User: Which surface of the target does this nanobody cover? The target is the microcompartment protein CcmK/EutM from Pseudomonadota.

Target sequence: MEKDLARHVIRVAFRNAAELQGLLVLLKEHCSAEEYKVYAAGIASAIDGIGAGLTNKVLSSHPDLAEEIEASLAKYDRLI

Starting nanobody: QVQLVESGGGLVQTGGSLRLSCAASGRTDSIFAMGWFRQAPGKEREFVSSILWNSGRTFYANSVKGRFTISRDNAKNTVYLQMNSLKAEDTAVYYCAAATGFPTKLYREELYFYWGQGTQVTVSS

Folding the sequences together gives this model.
């Protein structure tokens, strides 16, 4: 895929993983420890799937994009 | 899911050195970063170091810069923490941690979904 599409795929993947992780905060505050544990495992599996199926797969075929993203993390402590 | 197993902890005198290892298994193709945290008795767990999986770029807490080195063996899915010039304040349980799929502030433990069991490091004077 072209680099500009690959960059978009990565931004979508990161946005969705971040939103799922934010859901963990809410669930931890409002669920029992037992119920939270069940949903946290499911959410972690979903985020793992985004990482393996989209993020790392795209970055493996676009090493120049991987460098760009990792430099952004080093400089700004986030993707810009 | 990802499983993490630490090894290499122990007792060492001040000024000494120790090397910790953490082997990752399971769905390791989902890993974005790995790191080390530590918890001393009666204190909160604190960031020590992290390494990005793809580039090997490293990050360190100010308290360990110049003394500790994080490294990675891609073929073994293993990260190492080389600890030199050890001080009494380095005494803690050291935890290996893995972050998947979401790049943000690597010093925050909320990023890391997977944790090892911890390994004790004791620095005696």
């Amino acid at each position: 895929m072209e680099k500009d599409l690959a960059r978009h795929v990565i931004r979508v993947a990161f946005r969705n993983a971040a939103e799922l992780q934010g859901l963990l905060v809410l669930l931890k505050e409002h669920c029992s420890a037992e119920e939270y544990k069940v949903y946290a495992a499911g959410i972690a599996s979903a985020i793992d799937g985004i990482g393996a199926g989209l993020t790392n797969k795209v970055l493996s075929s676009h090493p120049d994009l991987a460098e760009e993203i990792e430099a952004s993390l080093a400089k700004y402590d986030r993707l810009i | 899911q990802v499983q993490l197993v630490e090894s290499g902890g122990g007792l060492v005198q001040t000024g000494g050195s120790l090397r910790l290892s953490c082997a990752a298994s399971g769905r390791t193709d989902s890993i974005f970063a790995m790191g080390w945290f530590r918890q001393a008795p009666g204190k909160e767990r604190e960031f020590v170091s992290s390494i990005l999986w793809n580039s090997g770029r490293t990050f360190y807490a100010n308290s360990v810069k110049g003394r500790f080195t994080i490294s990675r063996d891609n073929a073994k899915n293993t990260v190492y923490l080389q600890m030199n010039s050890l001080k009494a304040e380095d005494t803690a349980v050291y935890y290996c941690a893995a972050a998947t799929g979401f790049p943000t502030k690597l010093y925050r433990e909320e990023l890391y979904f997977y944790w090892g069991q911890g390994t004790q490091v004791t620095v005696s004077s």

Expert: It covers a mostly helical face, where the target's nonpolar Phe14, Ile47 and Leu73 lie alongside acidic Asp48, Glu67 and Glu70. Numbering is sequential along each chain. All structures and outcomes here are computed, and none is measured.

User: What does L111F/F113L in CDR3 do?

Expert: Predicted binding is stronger, so this becomes the working design. Phe111 rests against the target's Gln21, which leucine only grazes. Leu113 keeps the target's Ile47 and trades Gln21 and Leu24 for Ala44. The nonpolar fit may improve, but neither change can be credited alone.

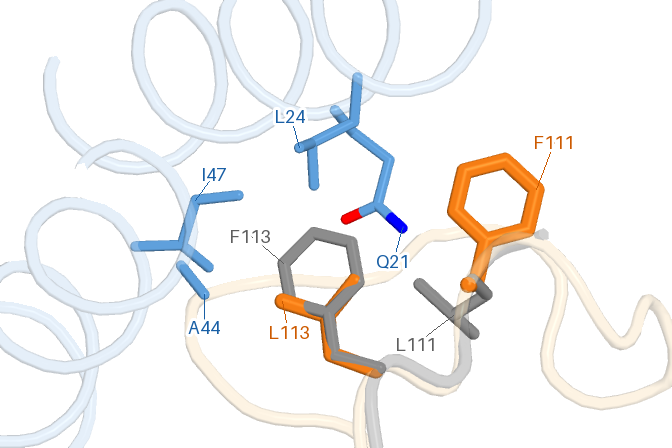
L111F/F113L is shown with the target's Gln21, Leu24, Ala44 and Ile47, with old side chains gray, new ones orange and target residues blue. Each close-up shows one of several predicted models, with close polar atoms joined by dashes; the text goes by what most predictions agree on, which may be fewer bonds.

User: What about Y114F, also in CDR3?

Expert: That brings a large predicted loss. Tyr114 lies against the target's Asp48 and hydrogen-bonds to it, whereas the variant has no reliable placement. Only the hydroxyl is removed, which suggests that its bond to the carboxylate matters.

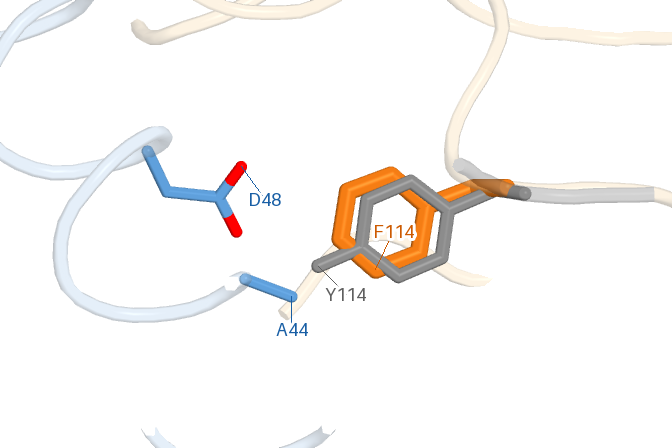
Y114F is shown with the target's Ala44 and Asp48.

User: And L52H/S55N in CDR2?

Expert: Predicted affinity is lower. His52 adds a hydrogen bond to leucine's contact with the target's Glu70, but Asn55 loses serine's bond to that residue. The binder's Phe32 and Phe59 also leave the target's Leu73 and Ala74. Lost nonpolar contact may contribute, though the two changes cannot be separated.

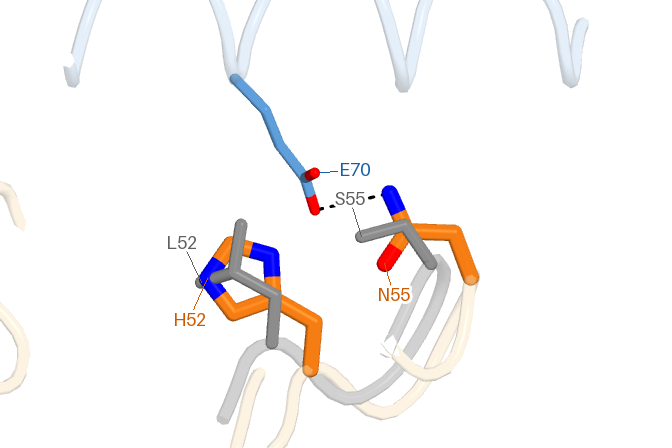
L52H/S55N appears beside the target's Glu70.

User: How does F32I in CDR1 fare?

Expert: It is predicted to be advantageous and is carried forward. Phenylalanine touches the target's Thr55 and Leu73. Isoleucine keeps only Thr55, while the binder's Pro103 takes up Leu73, so the smaller side chain may let CDR3 settle better.

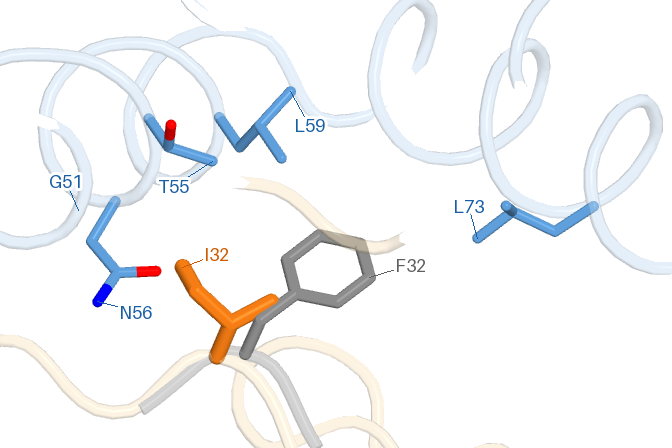
F32I is shown among the target's Gly51, Thr55, Asn56, Leu59 and Leu73.

User: What happens with S55D/T100I, in CDR2 and CDR3?

Expert: Predicted binding is much weaker, and no dependable complex emerges. The binder's Ser55 and Thr100 hydrogen-bond to the target's Glu70 and Asp48, respectively. Aspartate would bring like charges together and isoleucine has no hydroxyl to offer, so either could be responsible.

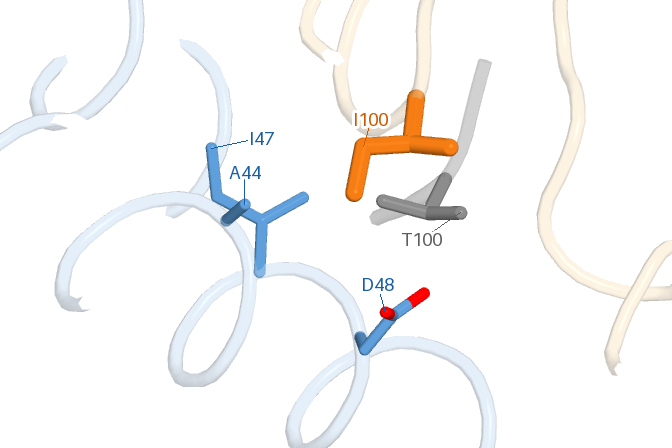
The T100I change is shown with the target's Ala44, Ile47 and Asp48.

User: What about S55R?

Expert: This gives a predicted gain and joins the working design. In place of serine's hydrogen bond, arginine forms a salt bridge with the target's Glu70 and lies along Ala66, Glu67 and Glu70. Its length and positive charge appear to suit this acidic stretch.

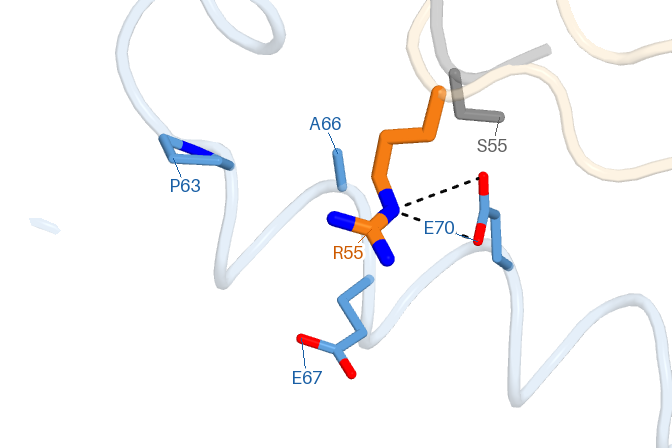
S55R appears with the target's Pro63, Ala66, Glu67 and Glu70.

User: And D29Y in CDR1?

Expert: It is predicted to be highly damaging. Asp29 sits against the target's Ala52 and makes a backbone hydrogen bond to Asn56. The variant's position is too uncertain to read contacts from, but a bulky ring may disrupt that close approach.

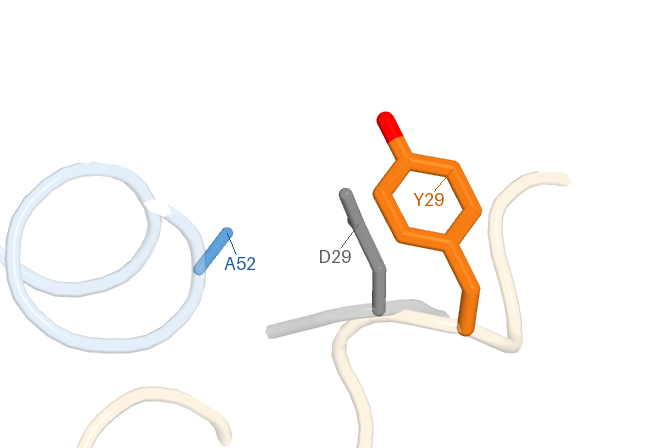
D29Y is shown beside the target's Ala52.

User: What does T100N do?

Expert: Predicted affinity drops. Asparagine preserves the hydrogen bond to the target's Asp48 but loses threonine's packing against it, suggesting that shape counts as well as polarity.

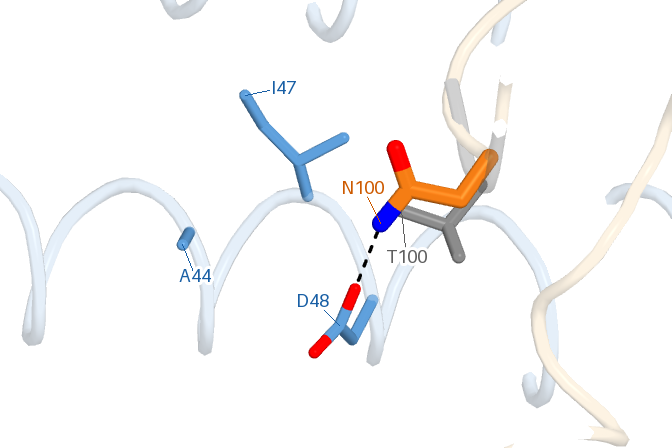
T100N appears with the target's Ala44, Ile47 and Asp48.

User: And T100I by itself?

Expert: The predicted loss is large, with no credible binding arrangement. Isoleucine is branched like threonine, but its side chain cannot hydrogen-bond to the target's Asp48, so the hydroxyl looks important. This change could account for the S55D/T100I result, leaving the effect of S55D unknown.

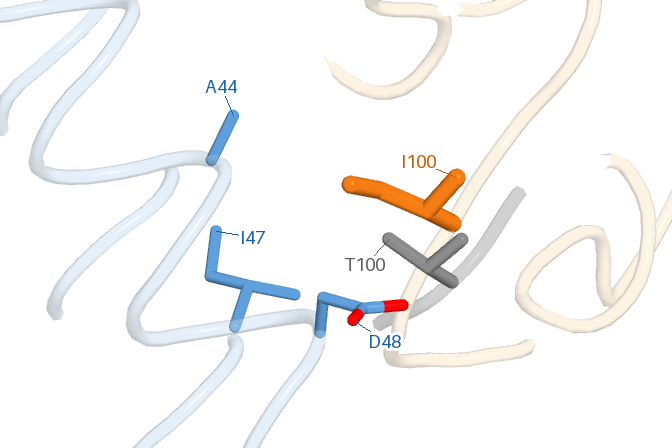
T100I is drawn near the target's Ala44, Ile47 and Asp48.

User: How does S30L in CDR1 fare?

Expert: Predicted binding is far weaker. Leucine keeps serine's contacts with the target's Asp48 and Ala52 and adds Gly51. However, the binder's Ile31 loses its backbone bond to the target's Asn56, and Ile32 leaves Thr55. The added bulk may displace the loop.

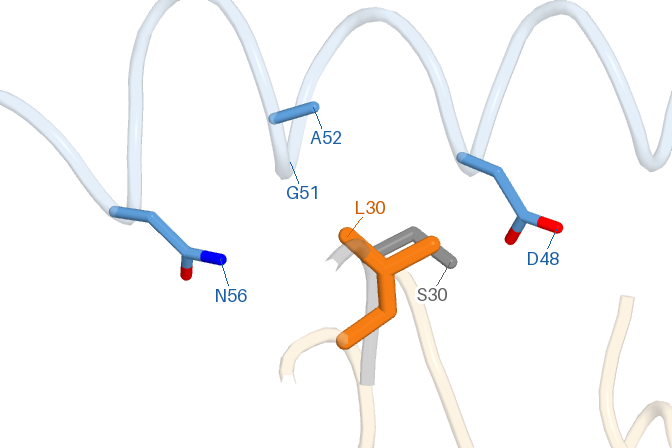
S30L is shown with the target's Asp48, Gly51, Ala52 and Asn56.

User: What about S30K?

Expert: Predicted affinity is much lower, and the variant cannot be placed with confidence. Lysine could in principle pair with the target's Asp48, but serine's spot against Asp48 and Ala52 seems too tight for either larger residue.

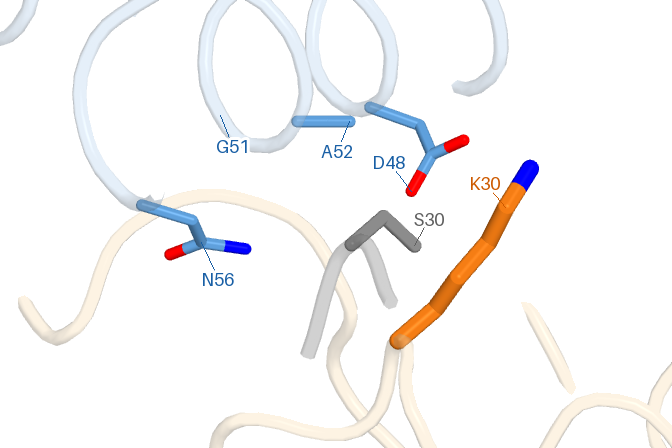
S30K appears with the target's Asp48, Gly51, Ala52 and Asn56.

User: What happens with R55P?

Expert: It is predicted to be damaging. Proline still touches the target's Ala66, Glu67 and Glu70 but cannot form arginine's salt bridge, although the binder's Arg57 picks one up with Glu70. Lost charge or a more constrained backbone could explain the result.

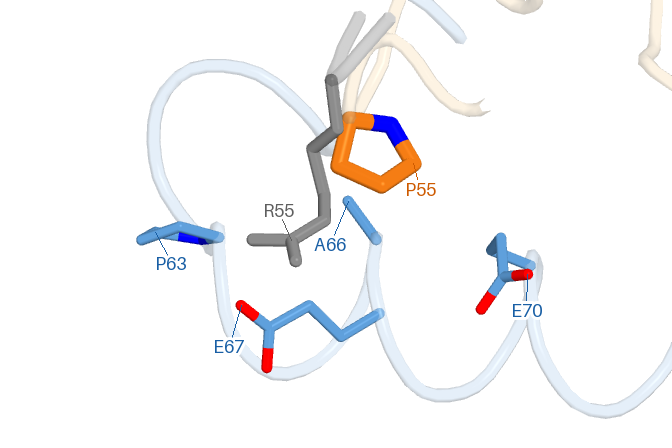
R55P is shown with the target's Pro63, Ala66, Glu67 and Glu70.

User: And F102Y in CDR3?

Expert: The change is predicted to be tolerated, with about the same binding, and is not kept. Both rings contact the target's Phe14, and tyrosine exchanges Leu79 for Ala17 and Ala18. Its hydroxyl finds no hydrogen bond to the target, so the ring probably does the work.

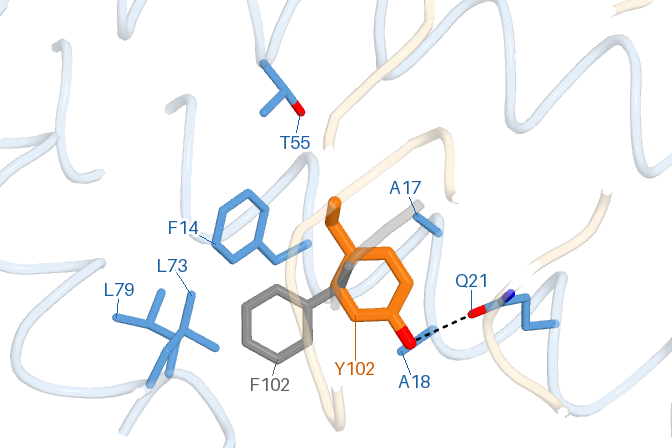
F102Y is drawn among the target's Phe14, Ala17, Ala18, Gln21, Thr55, Leu73 and Leu79.

User: What does F111K do?

Expert: Predicted affinity is higher, and the working design takes this change. Phe111 by now only brushes the target's Gln21, as does lysine, so local contacts do not explain the gain. Elsewhere, the binder's Asn54 gains a hydrogen bond to the target's Asn56, and Asn54 and Arg55 gain backbone bonds to Glu70. Arg55 now makes its salt bridge with Glu67 instead.

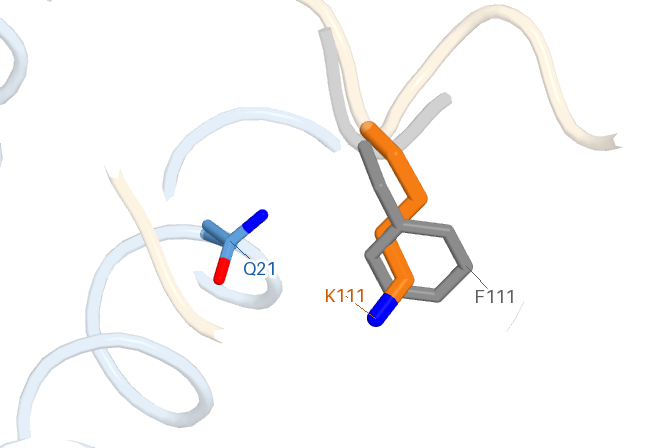
F111K appears beside the target's Gln21.

User: How about R55Y/T100M?

Expert: Together they cause a large predicted loss. Tyr55 touches the target's Pro63 and Ala66 but gives up arginine's salt bridge to Glu67 and backbone bond to Glu70. Met100 contacts the target's Ile47, abandoning threonine's bond to Asp48. Both remove partners for acidic residues, and their shares of the loss are unknown.

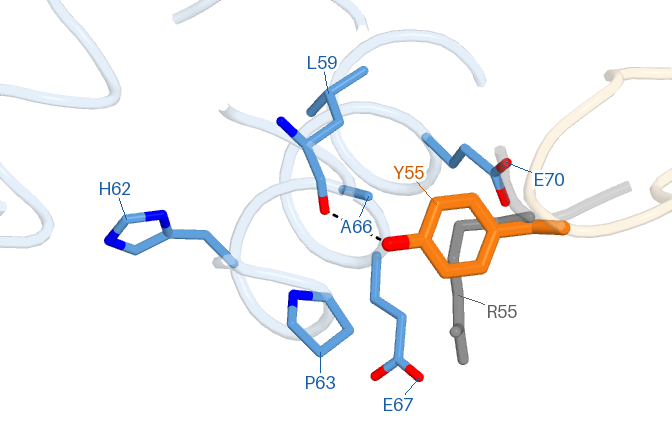
The R55Y change is shown with the target's Leu59, His62, Pro63, Ala66, Glu67 and Glu70.

User: And G56S in CDR2?

Expert: Binding is predicted to weaken sharply. The binder's Gly56 makes a backbone hydrogen bond to the target's Glu70, whereas serine holds no lasting contact. The binder's Asn54 also loses its backbone bond to Glu70 and its contact with Leu59. The loop may need a conformation that glycine adopts most easily.

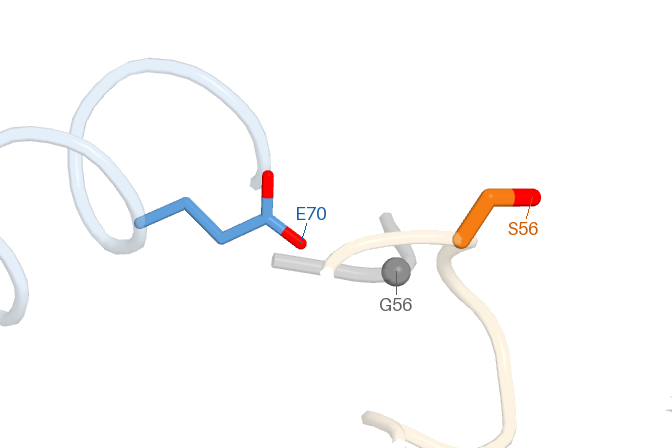
G56S is shown beside the target's Glu70.

User: Which design comes out best overall?

Expert: The one with F32I/S55R/L111K/F113L relative to the start. Its predicted binding is far stronger, and its interface is modelled with confidence.

Final nanobody: QVQLVESGGGLVQTGGSLRLSCAASGRTDSIIAMGWFRQAPGKEREFVSSILWNRGRTFYANSVKGRFTISRDNAKNTVYLQMNSLKAEDTAVYYCAAATGFPTKLYREEKYLYWGQGTQVTVSS

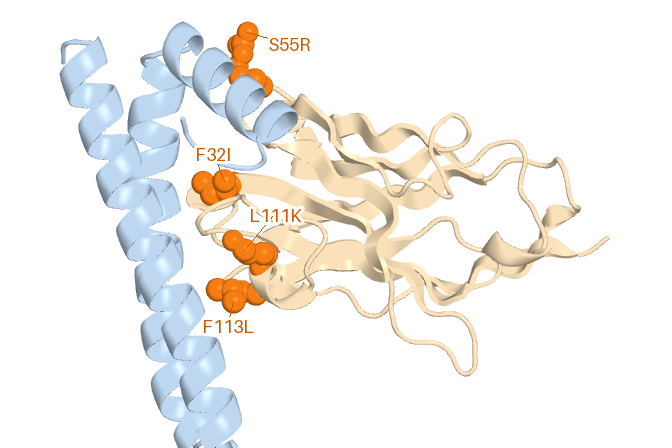
The whole complex is shown with the target pale blue, the binder pale orange and side chains that differ from the start as orange spheres.

User: What does this target want from a binder?

Expert: The predictions favor partners for its acidic residues. The target's Asp48 is best served by the hydroxyl-bearing Thr100 and Tyr114. Its Glu67 and Glu70 suit a CDR2 with arginine at 55, supported by Arg57 and by backbone hydrogen bonds from a loop that keeps Gly56.

Nonpolar contacts complete the interface: the binder's Ile32 on the target's Thr55, Leu113 near Ile47, and either phenylalanine or tyrosine at binder position 102 against the target's Phe14. Lysine is preferred to phenylalanine at binder position 111, for unclear reasons.

The predictions argue against adding bulk at binder positions 29 and 30, placing proline at 55, replacing the glycine at 56, or removing the hydroxyls at 100 and 114.